Engineer: The target is a GIY-YIG domain-containing protein from an Alphaproteobacteria bacterium.

Target sequence: MQEHVYWVYILFDTRAGETYIGVTNDLKRRVFEHKMELISGFTKDKHIHKLGYYEEYKYIDNAIAREKALKKWKRAWKYRLIESMNPEWKDLASDLDEYIANVSGV

Starting nanobody sequence: EVQLQASGGGLVQPGGSLRLSCAASGITSRIIELSWYRQAPGKQREVVATILSDGVPLYQDSVEGRFTISRDMAKNTVYLQMNSLKPEDTAVYFCNALVVGGFYSNYWGQGTQVTVSS

All structures and binding effects here are computed predictions, not experimental measurements.

What does aspartate in place of the binder's Val56, in CDR2, do?

Analyst: Predicted binding is essentially unchanged. Valine rests against target Arg80, while aspartate forms a salt bridge with it. Binder Leu52 loses contact with target Leu81, which may offset the gain. The starting design remains the incumbent.

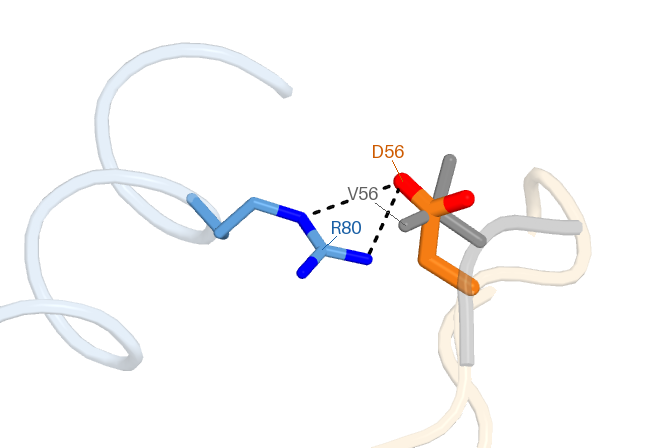
Aspartate in place of Val56 beside target Arg80, with the old side chain gray, the new one orange and target residues blue. In every panel, a dashed line is a polar contact in that particular model; only those that persist from model to model count as bonds in the text.

Engineer: And arginine in place of Leu58, also in CDR2?

Analyst: That is predicted to impair binding. Leucine lies against target Trp77 and Arg80. The candidate cannot be placed reliably on the target, so repulsion between the arginines is only a guess.

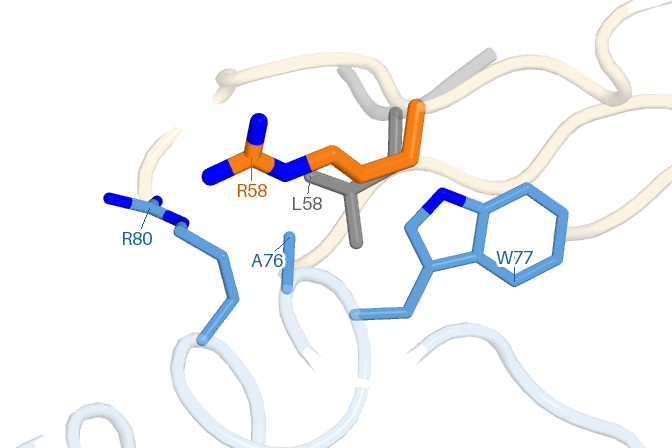
Arginine in place of Leu58, with target Ala76, Trp77 and Arg80.

Engineer: What about leucine in place of the neighboring Tyr59?

Analyst: It is predicted to improve binding, and this candidate becomes the incumbent. Tyrosine's backbone hydrogen bond to target Lys74 gives way to glancing contact with Lys74 and Trp77. Binder Gln60 now settles against Trp77, so the benefit may be indirect.

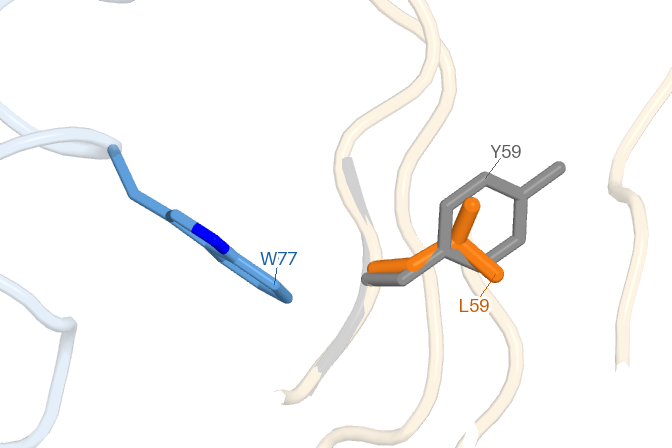
Leucine in place of Tyr59, with target Trp77.

Engineer: How does phenylalanine in place of Thr50, in CDR2, fare?

Analyst: The prediction is impaired binding. Threonine only grazes target Trp73 and Trp77, whereas phenylalanine presses against both. The added contact doesn't explain the loss, though the ring may be too bulky here.

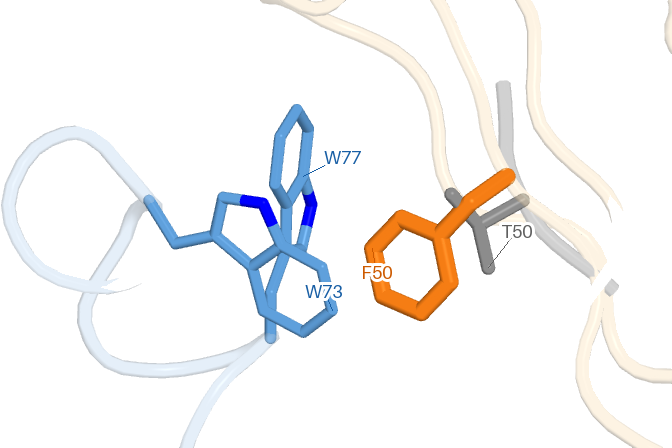
Phenylalanine in place of Thr50, with target Trp73 and Trp77.

Engineer: In CDR3, what about leucine in place of Ser105?

Analyst: This too is predicted to impair binding. Serine brushes target Tyr57, while leucine leans on the target's Tyr59. The contacts offer no clear reason for the decline.

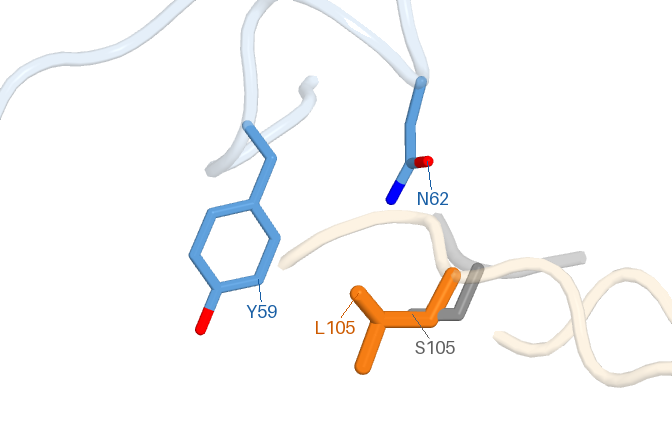
Leucine in place of Ser105, with target Tyr59 and Asn62.

Engineer: What happens with alanine in place of Leu58?

Analyst: Binding is predicted to be greatly impaired. Alanine still reaches target Trp77 but no longer Arg80, and binder Thr50 replaces Gln60 against Trp77. Leucine's length probably lets it span both target side chains.

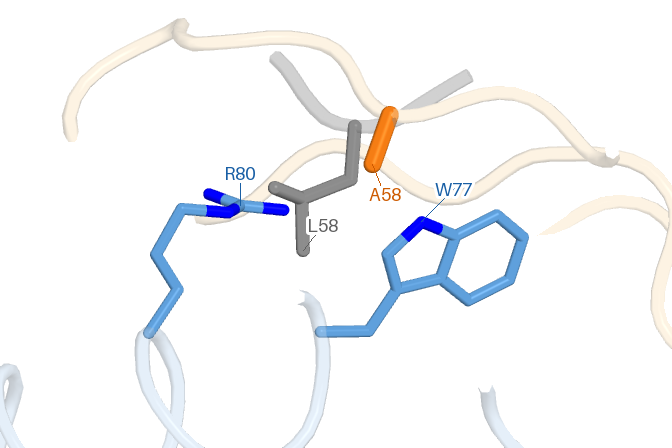
Alanine in place of Leu58, with target Trp77 and Arg80.

Engineer: And tryptophan in place of Leu58, with tyrosine in place of Phe103 in CDR3?

Analyst: Together they are predicted to impair binding severely. Tryptophan keeps target Trp77 but trades Arg80 for Lys74. Tyrosine keeps target Val5 and Glu56 but loses Tyr57 and Lys58. Binder Val47 and Gln60 leave Trp77, and binder Tyr104 stops packing against Glu56. New contacts, binder Thr50 on Trp77 and a salt bridge from binder Glu64 to Lys74, apparently don't compensate. Neither substitution can be blamed alone.

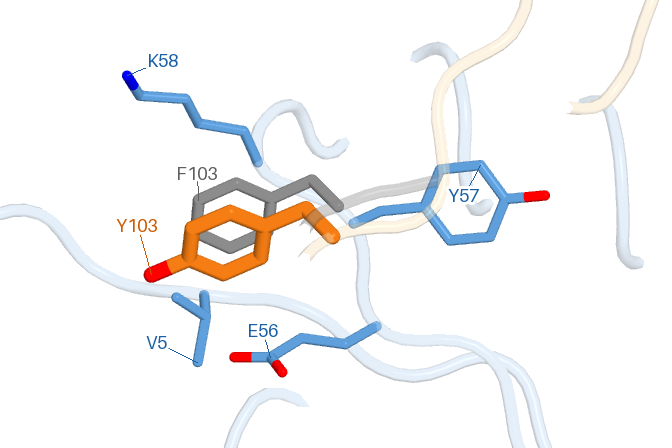
Tyrosine in place of Phe103, with target Val5, Glu56, Tyr57 and Lys58.

Engineer: What about tyrosine back in place of Leu59, plus phenylalanine in place of Tyr104 in CDR3?

Analyst: The pair is predicted to impair binding. Phenylalanine preserves the packing against target Glu55, Glu56 and Tyr57, and the backbone hydrogen bond with Glu56. Binder Tyr59 makes backbone hydrogen bonds to target Lys74 and Trp77, but binder Gln60 leaves Trp77. That fits the earlier preference for Leu59, although position 104 may contribute.

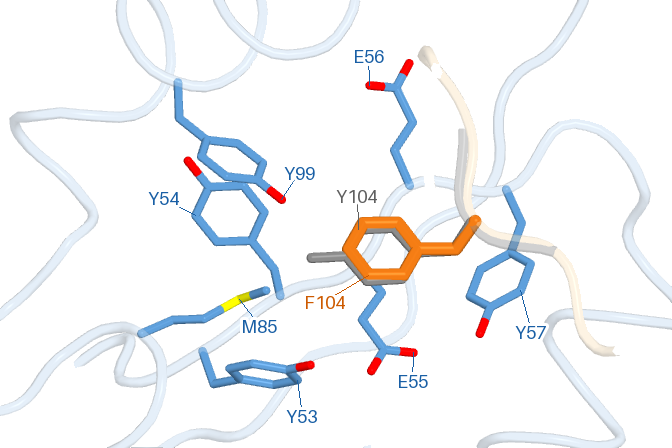
Phenylalanine in place of Tyr104, with target residues including Glu55, Glu56 and Tyr57.

Engineer: How about isoleucine in place of Asp54, in CDR2, with glutamine in place of Phe103?

Analyst: Impaired binding is predicted. Isoleucine reaches target Ser84, where aspartate has no stable partner. Glutamine hydrogen-bonds to target Glu56 and still touches Lys58, but loses Val5 and Tyr57. Binder Leu58 gains target Trp73, while binder Gln60 loses target Trp77. Removing the ring is a plausible cost, though this candidate doesn't isolate it.

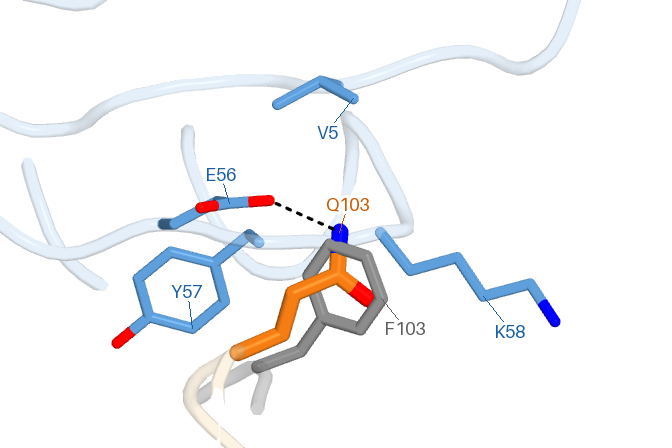
Glutamine in place of Phe103, with target Val5, Glu56, Tyr57 and Lys58.

Engineer: And tyrosine in place of Glu33, in CDR1, with valine in place of Leu98, in CDR3?

Analyst: They are predicted to impair binding sharply. In the incumbent, Glu33 forms a salt bridge with target Arg66 and lies against Trp73, though near the like-charged Glu55. Leu98 skims target Glu55, Tyr57 and Arg66. The candidate has no dependable modelled arrangement, so the cause stays open.

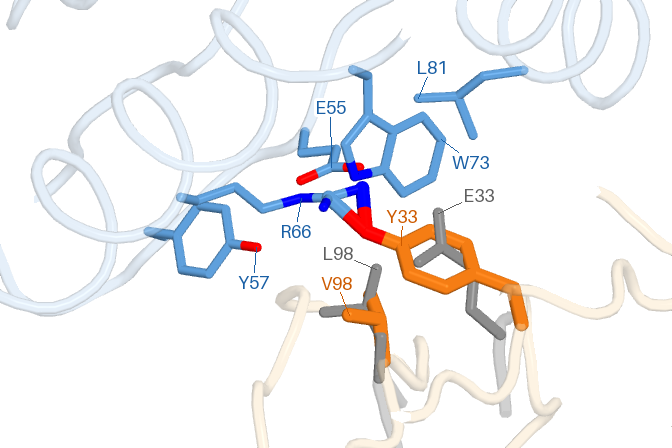
Tyrosine in place of Glu33 and valine in place of Leu98, with target Glu55, Tyr57, Arg66, Trp73 and Leu81.

Engineer: What does phenylalanine in place of Thr50 do alongside valine in place of Leu59?

Analyst: A large impairment of binding is predicted. Phenylalanine again meets target Trp73 and Trp77, valine only grazes Trp77, and binder Asp61 gains packing against target Lys74. Phenylalanine alone costs less, suggesting that valine adds a penalty in this combination.

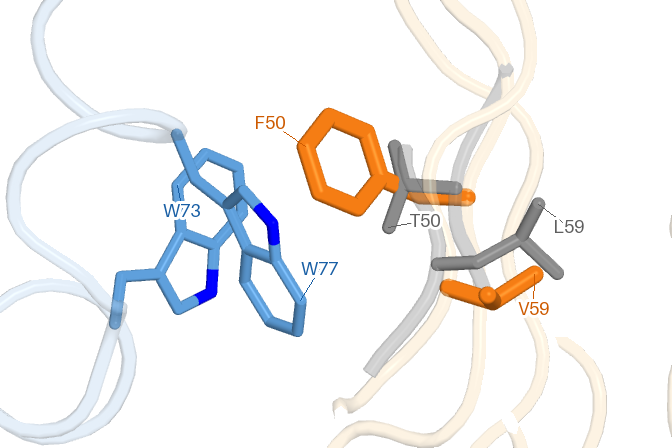
Phenylalanine in place of Thr50 and valine in place of Leu59, with target Trp73 and Trp77.

Engineer: What about arginine in place of Gly102, in CDR3?

Analyst: This substitution is predicted to improve binding and joins Leu59 in the incumbent. Glycine hardly reaches target Glu56. Arginine forms a salt bridge with it and rests against the target's Val103, so both its charge and its length probably help.

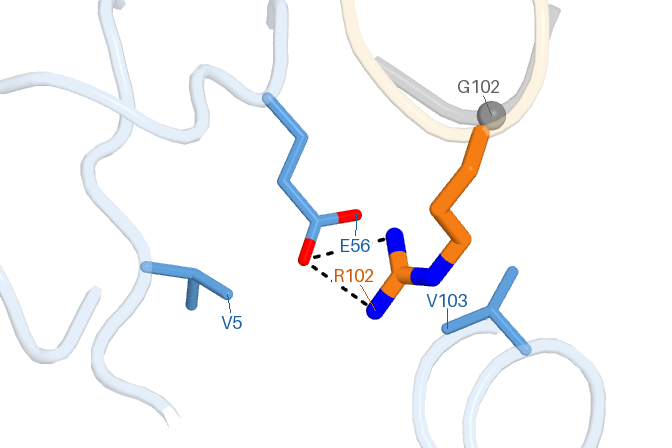
Arginine in place of Gly102, with target Val5, Glu56 and Val103.

Engineer: And methionine in place of Leu98, with phenylalanine in place of Tyr104?

Analyst: That combination is predicted to impair binding. Methionine makes fuller contact with target Arg66, and phenylalanine retains tyrosine's contacts, but binder Arg102 loses target Val103. Both candidates carrying Phe104 fall behind, yet neither separates it from its companion substitution.

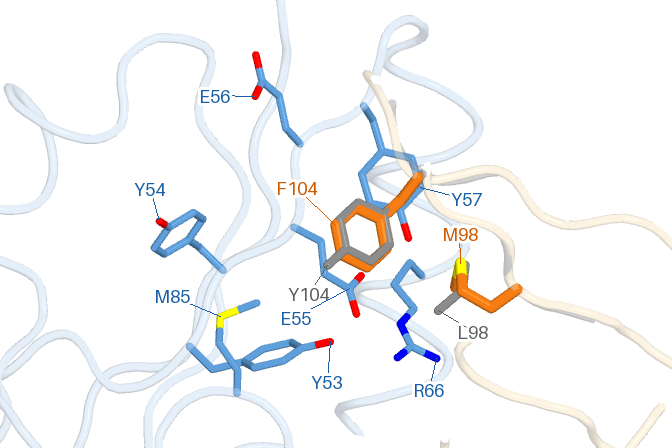
Phenylalanine in place of Tyr104 and methionine in place of Leu98, with target residues including Glu55, Glu56, Tyr57 and Arg66.

Engineer: How does alanine in place of Phe103 fare?

Analyst: It is predicted to impair binding greatly. Alanine keeps target Glu56 and Tyr57 but loses Val5 and Lys58. Binder Arg102 also loses its salt bridge and its contact with target Val103. The ring seems both to cover this patch and to position its neighbor.

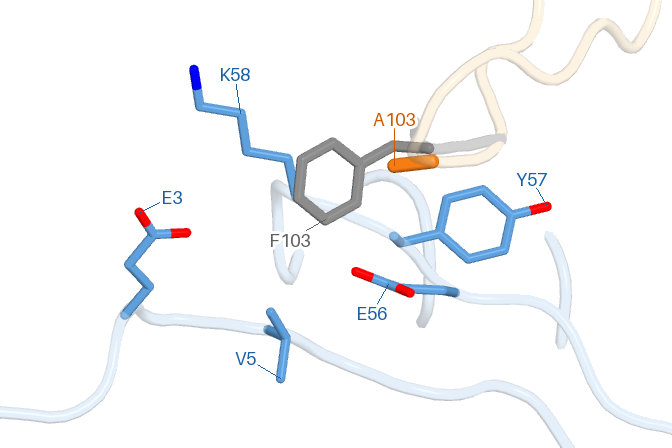
Alanine in place of Phe103, with target Glu3, Val5, Glu56, Tyr57 and Lys58.

Engineer: What about lysine in place of Val100 and threonine in place of Tyr104, both in CDR3?

Analyst: Binding is predicted to improve, and both enter the incumbent. Valine has no lasting contact, whereas lysine forms a salt bridge with target Glu56. Threonine gives up packing against target Glu55 and Glu56 but keeps Tyr57 and the backbone pairing with Glu56, and adds a hydrogen bond to that residue's backbone.

Elsewhere, binder Asp54 and Leu58 gain target Ser84 and Trp73, respectively. A backbone hydrogen bond from binder Leu59 to target Lys74, which comes and goes between predictions, is lost. The polar bonds around Glu56 may explain the gain, but the credit belongs to the pair.

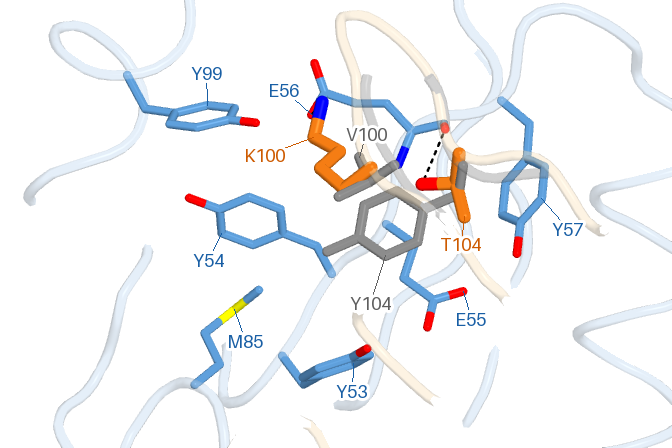
Threonine in place of Tyr104 and lysine in place of Val100, with target residues including Glu55, Glu56 and Tyr57.

Engineer: And leucine in place of Glu33?

Analyst: Predicted binding stays about level, so the incumbent keeps glutamate. Leucine retains target Trp73 while shedding both the attraction to target Arg66 and the likely repulsion from Glu55, effects that may cancel. Binder Leu59 regains its bond to target Lys74, and binder Arg102 forms a salt bridge with target Glu3, but the contacts just gained by Asp54 and Leu58 disappear.

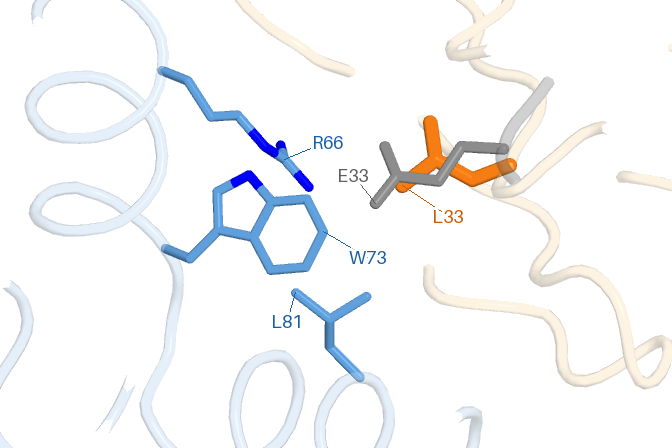
Leucine in place of Glu33, with target Arg66, Trp73 and Leu81.

Engineer: Which design comes out best overall?

Analyst: The one carrying Leu59, Lys100, Arg102 and Thr104. It is predicted to bind far better than the starting nanobody, with a confidently modelled interface.

Final sequence: EVQLQASGGGLVQPGGSLRLSCAASGITSRIIELSWYRQAPGKQREVVATILSDGVPLLQDSVEGRFTISRDMAKNTVYLQMNSLKPEDTAVYFCNALVKGRFTSNYWGQGTQVTVSS

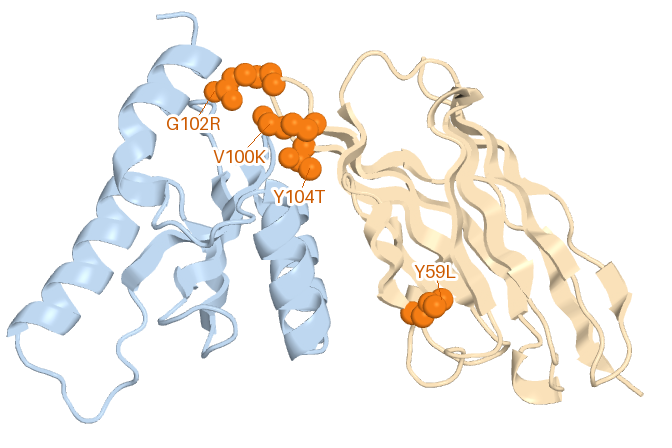
The whole final complex, with the target pale blue, the binder pale orange and side chains that differ from the start as orange spheres.

Engineer: What does this target want from a binder?

Analyst: The predictions favor engaging two patches. Along the target strand containing Glu56 and Tyr57, they favor arginine at binder position 102, phenylalanine at 103, and lysine at 100 together with threonine at 104. These supply positive charge, aromatic packing and hydrogen bonds to the backbone.

On the target helix bearing Trp77 and Arg80, they favor leucine's medium-sized hydrophobic side chain at binder positions 58 and 59, with Val47, Leu52, Val56 and Gln60 packing alongside. Binder Glu33 and Asp61 form salt bridges with target Arg66 and Lys74, although leucine serves about as well at 33.

They disfavor alanine or arginine at binder position 58, alanine at 103, phenylalanine at 50 and leucine at 105. Extra contact or a new salt bridge does not by itself ensure better predicted binding.